Design review of a nanobody against a Rhodococcus DUF3263 protein

A helical phenylalanine, close to a proline and a tryptophan, marks the site on the DUF3263 domain-containing protein from Rhodococcus where this nanobody is modelled to bind. All structures and outcomes here are computed predictions, and none has been measured.

The target sequence is: MTKDELAMLDFAVKWAPFGGGDEHILPEFGVFPAVFYRRLQRLLTRHPSVNDSVRRRLDELCTVKLTPARPDRRRSHSRVPTMH

The starting nanobody is: QVQLQESGGGLVQPGGSLRLSCIASGRLSDDYAVGWFRQVPGKERTFVSGIYWSDGSTYYVNSVKGRFTISRDRAKNTVYLQMNSLKPEDTAVYYCAATRVLGPLRYWGQGTQVTVSS

Modelled complex:
Amino acid sequence: MTKDELAMLDFAVKWAPFGGGDEHILPEFGVFPAVFYRRLQRLLTRHPSVNDSVRRRLDELCTVKLTPARPDRRRSHSRVPTMH
Amino acid sequence: QVQLQESGGGLVQPGGSLRLSCIASGRLSDDYAVGWFRQVPGKERTFVSGIYWSDGSTYYVNSVKGRFTISRDRAKNTVYLQMNSLKPEDTAVYYCAATRVLGPLRYWGQGTQVTVSS
């Protein structure tokens, strides 16, 4: 893992409890948040040694940040009726 | 099983100060982080400041840096937000939240109103 990749991972982990540090991404890394999160997704794919809890949390964060103002995908149909 | 209780909100003039407290009624282990969030009616909650329970490292949104200071007292299970140089745009309901570092924000307080008005 490169020095730049370690910096991205460290930043994302530290800001994750707070919903991400998007306003700090451009000053720190020189890229817009969408580019940062796409690079972070690729980093997670390239490095299978990343801790599973860290991977799961950061994959979830990237999904949230890379999904523009659309309804939550968990609103898709359930195989089992959940009414009542 | 963490319950959170905020206090310290109120009405203050621009340039004034307030100190918010967040008391946790369950154990905050070293894998927890505590954050302050604020919400204006009709908008989503937004991050203000956060602190790691383990090492006390602090995080701020840029609009409050230099004006707000987050701190913790491990012995009292309490997190504080010292708010100085308050501005009308700081007017909001302030919520305390606790979560495991690698988990969702799980536990919320009830909120405390901060109103900055001339």
């Amino acid at each position: 893992m490169t020095k730049d990749e370690l910096a991205m991972l460290d930043f994302a982990v530290k800001w994750a409890p707070f919903g991400g540090g998007d306003e700090h991404i451009l000053p720190e890394f020189g890229v817009f948040p969408a580019v940062f999160y796409r690079r972070l997704q690729r980093l997670l794919t390239r490095h299978p040694s990343v801790n599973d809890s860290v991977r799961r949390r950061l994959d979830e964060l990237c999904t949230v940040k890379l999904t523009p103002a659309r309804p939550d995908r968990r609103r898709s149909h359930s195989r089992v009726p959940t009414m009542h | 099983q963490v319950q959170l209780q905020e206090s310290g909100g109120g009405l203050v003039q621009p340039g004034g100060s307030l100190r918010l407290s967040c008391i946790a009624s369950g154990r905050l282990s070293d894998d927890y982080a505590v954050g302050w969030f604020r919400q204006v009616p009709g908008k989503e909650r937004t991050f203000v400041s956060g602190i790691y329970w383990s090492d006390g490292s602090t995080y701020y949104v840029n609009s409050v840096k230099g004006r707000f200071t987050i701190s913790r007292d491990r012995a009292k299970n309490t997190v504080y937000l010292q708010m100085n140089s308050l501005k009308p745009e700081d007017t909001a309901v302030y919520y305390c939240a606790a979560t495991r570092v690698l988990g969702p924000l799980r536990y919320w307080g009830q909120g405390t109103q901060v109103t900055v008005s001339s």

Numbering runs sequentially along each chain and follows no antibody scheme. At the start, target Phe18 is surrounded by the binder's Ala33 in CDR1, framework Phe47, and Tyr52 and Tyr59 in CDR2. Binder framework residues 60 to 62 meet target Glu23 and His24, while CDR3 reaches target Pro17, Ser53 and Val54. Each design is made from the best design so far, and only changes that improve on it are kept.

The first design combines G50L, Y59V and L105E. In CDR2, Gly50 grazes target Phe18 and Tyr59 lies against target Lys14, Trp15 and Phe18, while Leu105 in CDR3 has no lasting contact. Following these changes, the binder is predicted to bind far more weakly, with no reliable placement on the target. Valine probably cannot cover the aromatic surface that tyrosine does, though the other changes may contribute.

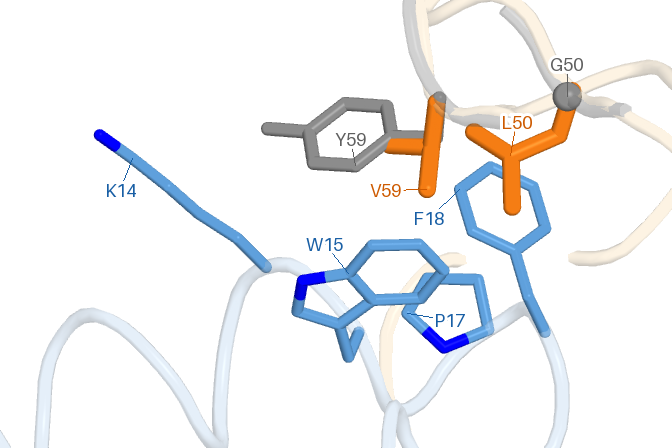
Y59V and G50L are overlaid on the earlier pose, with old side chains gray, new ones orange, and target Lys14, Trp15, Pro17 and Phe18 blue. Only one of the repeated predictions is pictured each time, with dashes for its possible hydrogen bonds; some don't hold up in repeat predictions, and the text doesn't count them.

The next design pairs Y59I, at the same tyrosine, with L102V, where the CDR3 leucine rests on target Ser53 and Val54. When introduced, the pair greatly impairs predicted binding and leaves the pose uncertain. Both replacements are hydrophobic, which suggests that shape or reach matters beyond greasiness.

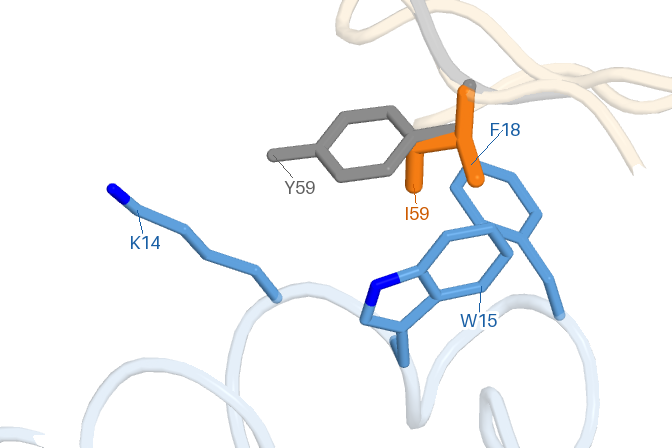
Y59I is overlaid on the earlier pose beside target Lys14, Trp15 and Phe18.

Y59K, L102I and L105F revisit those two contact residues along with the unengaged Leu105. Against the target, this variant is predicted to perform far worse than the starting design. No dependable interface emerges. Lysine would put a positive charge near target Lys14 in place of a ring, a plausible but unisolated cause.

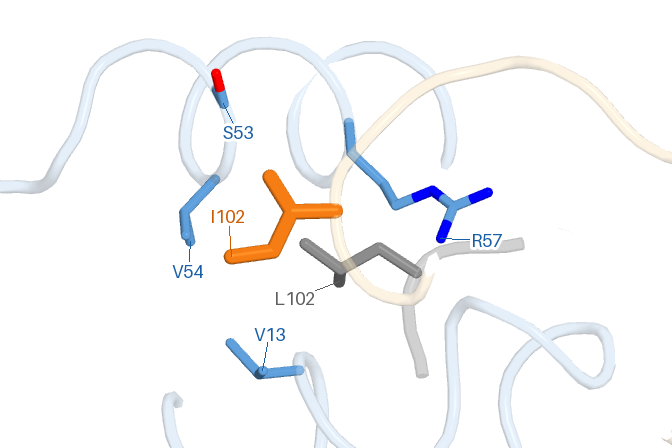
L102I appears with target Val13, Ser53, Val54 and Arg57.

V34W, G50M and T99Y enlarge one residue in each CDR. Binder Val34 and Gly50 only brush target Phe18, and Thr99 sits against target Pro17. With these changes, expected binding is much weaker and the complex is poorly defined. Rigid rings, or a side chain where glycine had none, may crowd the space around Phe18.

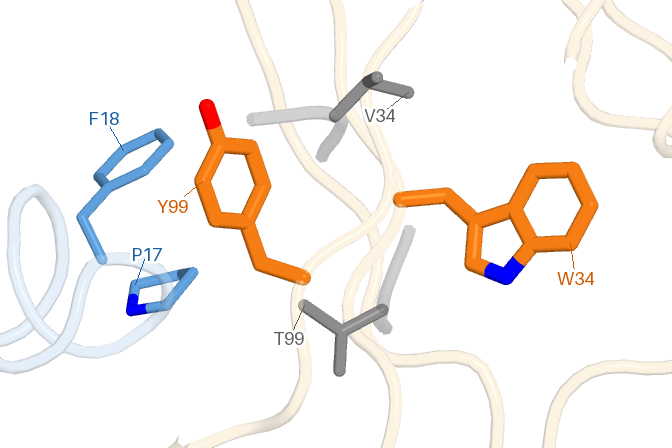
T99Y and V34W are shown near target Pro17 and Phe18.

I51Y and Y59D both fall in CDR2, where Ile51 skims target Phe18 and Tyr59 covers target Lys14, Trp15 and Phe18. Together they severely impair modelled binding, and no trustworthy pose remains. A short, charged aspartate is probably a poor partner for aromatic rings, even with a lysine nearby.

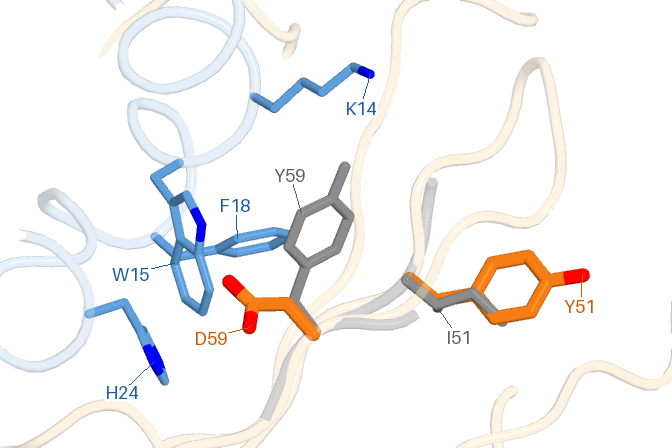
Y59D and I51Y are overlaid on the earlier pose with target Lys14, Trp15, Phe18 and His24.

V34F and Y52L alter Val34, at the edge of target Phe18, and Tyr52, which hydrogen-bonds to the backbone of target Val13 and Lys14 while leaning on Lys14 and Phe18. The variant is computed to fare far worse than the start, without a clear binding position. Leucine has no hydrogen-bonding side chain, and the larger residue at 34 might also disturb the nanobody's own packing.

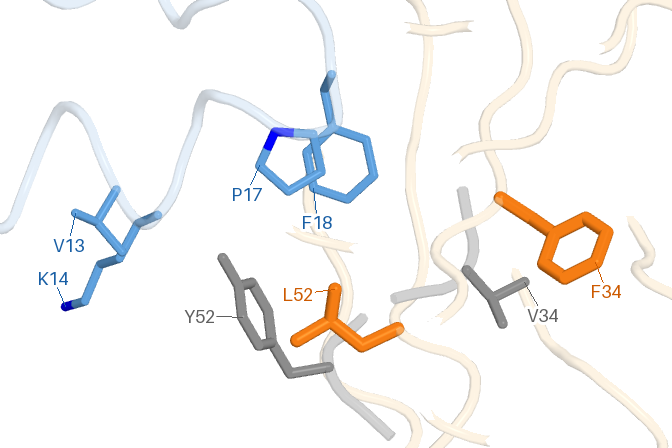
Y52L and V34F appear beside target Val13, Lys14, Pro17 and Phe18.

A33S, Y52F and T99I change Ala33, which contacts target Pro17 and Phe18, the hydrogen-bonding Tyr52, and Thr99 beside Pro17. Afterwards the binder is predicted to hold the target far more weakly, and its placement is unreliable. Phenylalanine keeps tyrosine's ring without the hydroxyl, so that group may matter, but the accompanying changes prevent a firm conclusion.

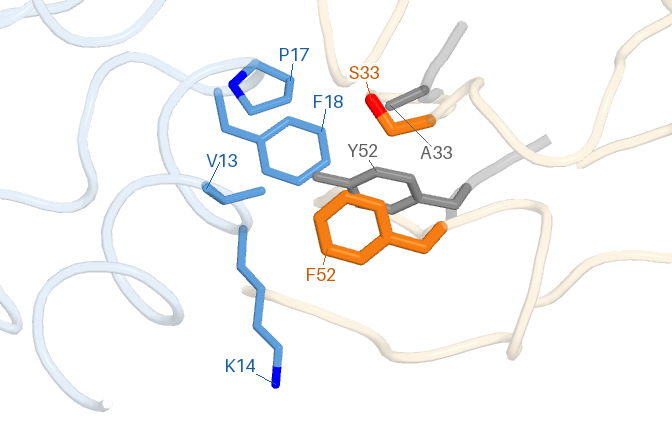
Y52F and A33S are drawn with target Val13, Lys14, Pro17 and Phe18.

G50M, Y52K and V101E replace Gly50 and Tyr52, both next to target Phe18, and CDR3 Val101, which rests on target Pro17. Introducing them sharply reduces predicted binding and yields no credible pose. Burying charges against these nonpolar rings would mean shedding water for little return, which may explain the loss.

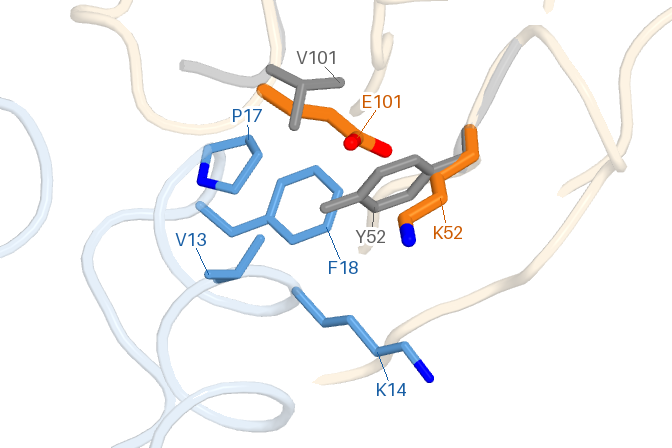
Y52K and V101E are overlaid on the earlier pose near target Val13, Lys14, Pro17 and Phe18.

Another design joins L28I to Y52K. Leu28 in CDR1 has no consistent contact, whereas Tyr52 engages the target's backbone and Phe18. The variant's predicted performance is far below that of the start, again with no settled interface. Since L28I is conservative, replacing the tyrosine is the likelier cause.

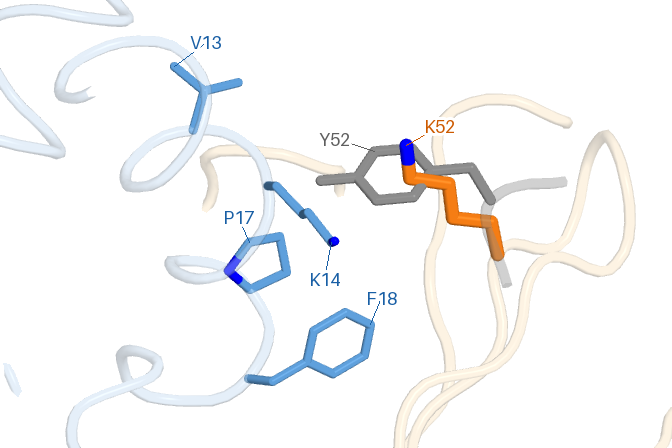
Y52K is shown with target Val13, Lys14, Pro17 and Phe18.

Y59R and G103Q replace the tyrosine over target Lys14, Trp15 and Phe18 and a CDR3 glycine that grazes target Arg57. Following this pair, modelled binding is much weaker and the new contacts cannot be read reliably. Arginine can stack on rings, but apparently does not stand in for tyrosine here, unless the glutamine is responsible.

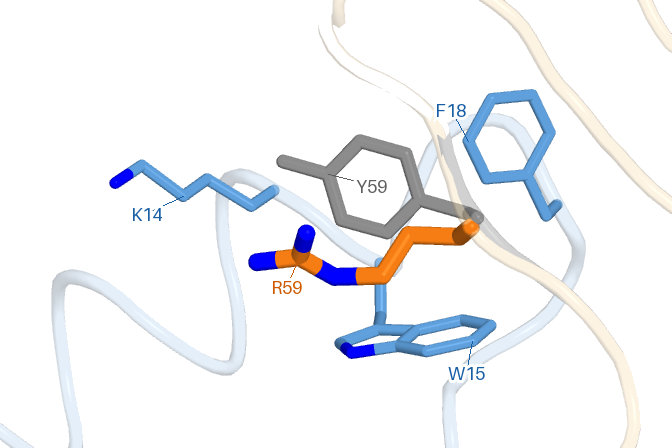
Y59R is overlaid on the earlier pose beside target Lys14, Trp15 and Phe18.

A33M and L102K change the alanine against target Pro17 and Phe18 and the leucine against target Ser53 and Val54. They greatly impair computed binding, leaving the orientation in doubt. Methionine may overfill the alanine's space, and lysine may be too polar for Val54.

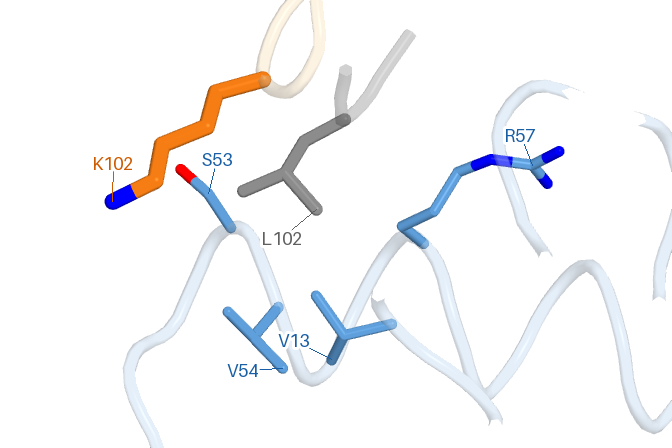
L102K is overlaid on the earlier pose with target Val13, Ser53, Val54 and Arg57.

V34I, P104T and L105G involve Val34, in glancing contact with target Phe18, and two CDR3 residues with no regular partner. This variant is predicted to perform better than the start and becomes the best design so far. Ile34 still only brushes Phe18, and Thr104 and Gly105 make no persistent contact, so their own contacts do not explain the gain. A more flexible CDR3 might, since the backbone of binder Arg100, Val101 and Gly103 hydrogen-bonds to target Arg57 in this design.

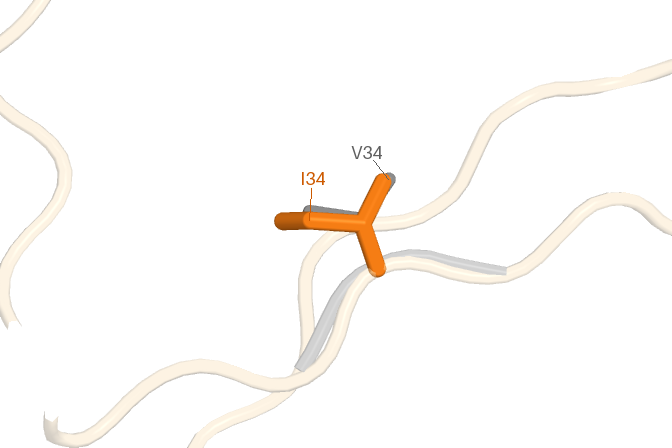
V34I is shown with the old binder laid onto the new pose and no target residue near enough to draw.

On this new background, G50S, Y52R and Y59E replace the CDR2 glycine beside target Phe18 and both tyrosines, which contact target Lys14 and Phe18. With these changes the binder is expected to bind far more weakly, and it finds no convincing position. Trading both rings for charged groups probably strips away much of the packing around Phe18.

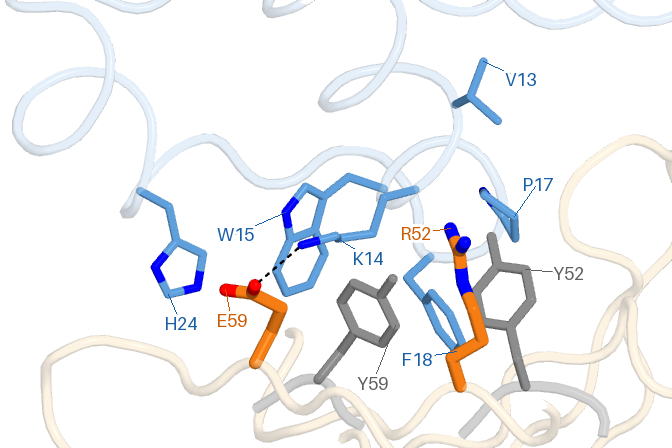
Y59E and Y52R appear with target Val13, Lys14, Trp15, Pro17, Phe18 and His24.

Y32W, T99Q and G103P alter an unengaged CDR1 tyrosine, the threonine on target Pro17, and the glycine whose backbone bonds to target Arg57. When introduced, they strongly impair predicted binding and the pose becomes uncertain. Proline may restrict CDR3 unfavorably, or glutamine's amide may suit Pro17 poorly.

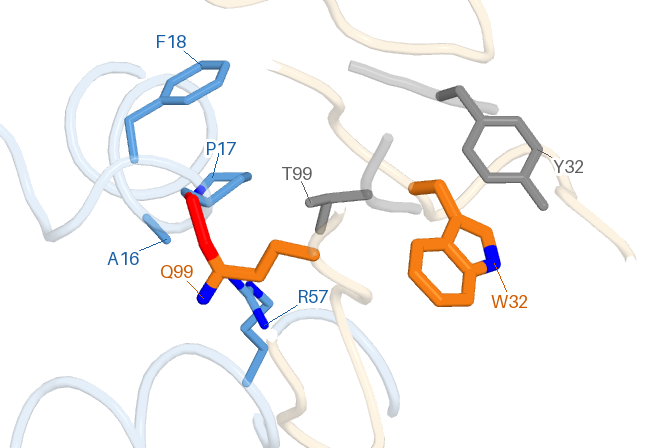
T99Q and Y32W are drawn near target Ala16, Pro17, Phe18 and Arg57.

T99M and G103Y return to the binder positions facing target Pro17 and Arg57. The variant is predicted to outperform the best design so far, and both changes are carried forward. Met99 reaches target Phe18 as well as Pro17. Tyr103 only skims Arg57, and the backbone hydrogen bonds to it from binder residues 100, 101 and 103 disappear, while Thr104 now lies against it. A flexible, nonpolar methionine fitting around both target rings is a reasonable explanation, though neither change is tested alone.

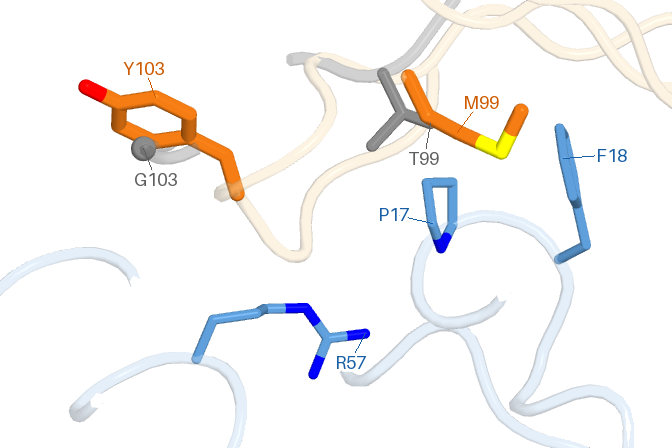
T99M and G103Y are shown with target Pro17, Phe18 and Arg57.

V101W and R106V change two CDR3 residues: Val101 rests on target Pro17, and Arg106 hydrogen-bonds to that proline's backbone. Following these changes, predicted binding is much weaker than for the best design so far. The binder shifts, with Trp101 touching target Val13, Pro17, Val54 and Arg57, Val106 just reaching target Arg79, and Thr104 leaving Arg57. The lost hydrogen bond and the displacement probably outweigh the tryptophan's wider contact.

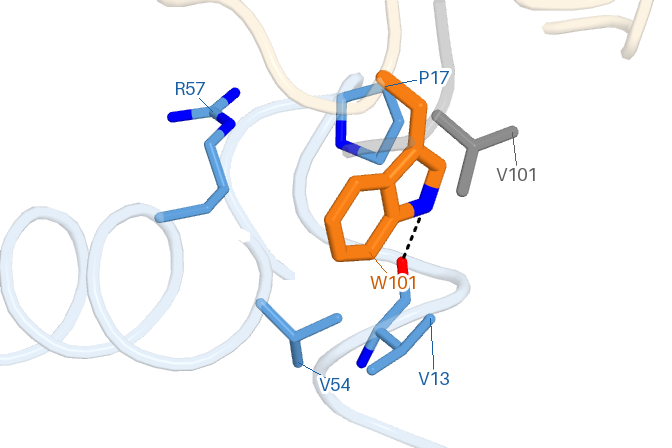
V101W appears among target Val13, Pro17, Val54 and Arg57.

L102R, Y103W and T104I rewrite a stretch of CDR3 in which Leu102 meets target Ser53 and Val54, Tyr103 grazes target Arg57, and Thr104 lies against target Arg57 and Glu60. The set greatly impairs modelled binding. Arg102 scarcely reaches Ser53, Ile104 disengages, and binder Val101 comes off target Pro17. The backbones of Trp103 and Val101 hydrogen-bond to Arg57, but this seems a poor exchange for the side-chain packing.

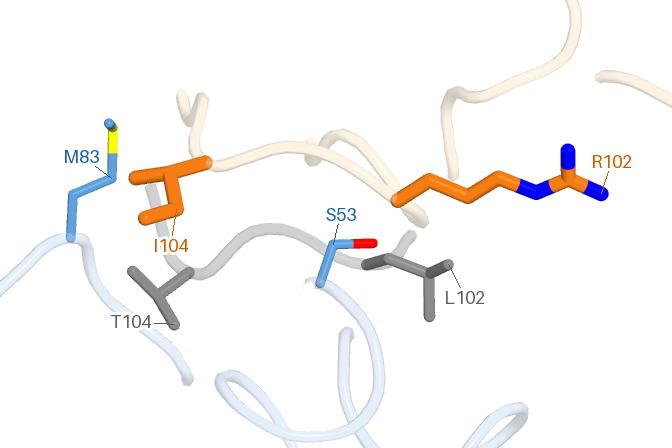
T104I and L102R are shown near target Ser53 and Met83, with the old binder laid onto the new pose.

L102W and R106W replace the leucine on target Ser53 and Val54 and the arginine bonded to the backbone of target Pro17. This variant is computed to perform far worse than the best design so far. Trp102 keeps the leucine's partners and adds target Val13 and Arg57, Trp106 settles on target Pro81, and Thr104 loses Arg57. The large ring at 102 may displace Thr104, and the missing Arg106 hydrogen bond is again a suspect.

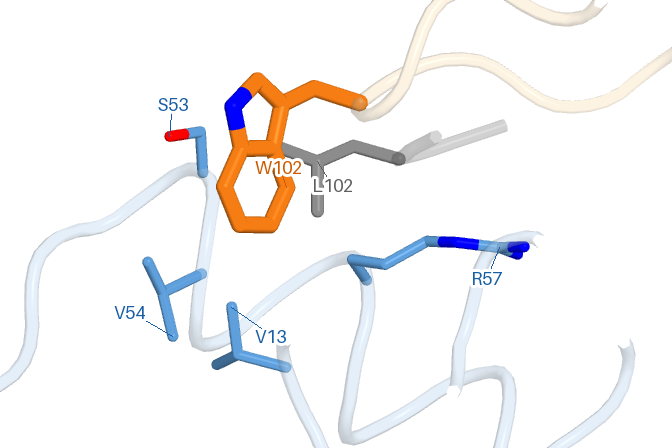
L102W is drawn with target Val13, Ser53, Val54 and Arg57.

The best design overall carries V34I, T99M, G103Y, P104T and L105G. It is predicted to bind far better than the start, with a confidently modelled interface.

Its sequence is: QVQLQESGGGLVQPGGSLRLSCIASGRLSDDYAIGWFRQVPGKERTFVSGIYWSDGSTYYVNSVKGRFTISRDRAKNTVYLQMNSLKPEDTAVYYCAAMRVLYTGRYWGQGTQVTVSS

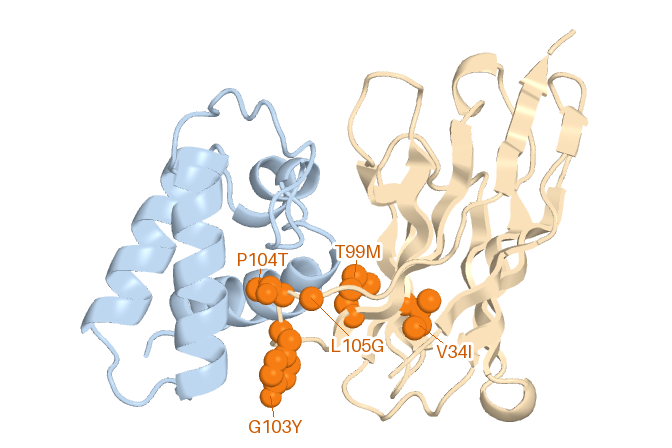
The whole final complex shows the target in pale blue, the binder in pale orange, and side chains that differ from the start as orange spheres.

The predictions favor a binder that encloses target Pro17 and Phe18 in aromatic and nonpolar side chains. On the binder, that means Phe47 and Tyr59 against target Trp15 and Phe18, Tyr52 supplying both a ring and a hydrogen bond to the backbone of target Lys14, a small Ala33, a flexible Met99 and a compact Val101. Around this core, binder Tyr60 and Asn62 make backbone hydrogen bonds to target His24 and Glu23, Leu102 covers target Ser53 and Val54, Thr104 meets target Arg57 and Glu60, and Arg106 bonds to the backbone of Pro17.

Because every design combines changes, the needs of single positions remain inferences. Within that limit, the predictions argue against replacing either CDR2 tyrosine, enlarging Gly50, putting a charge or a tryptophan at 101 or 102, or giving up Arg106. They favor leaving the aromatic core intact and adjusting position 99 and residues 103 to 105 in ways that preserve the packing on target Pro17, Phe18 and Val54.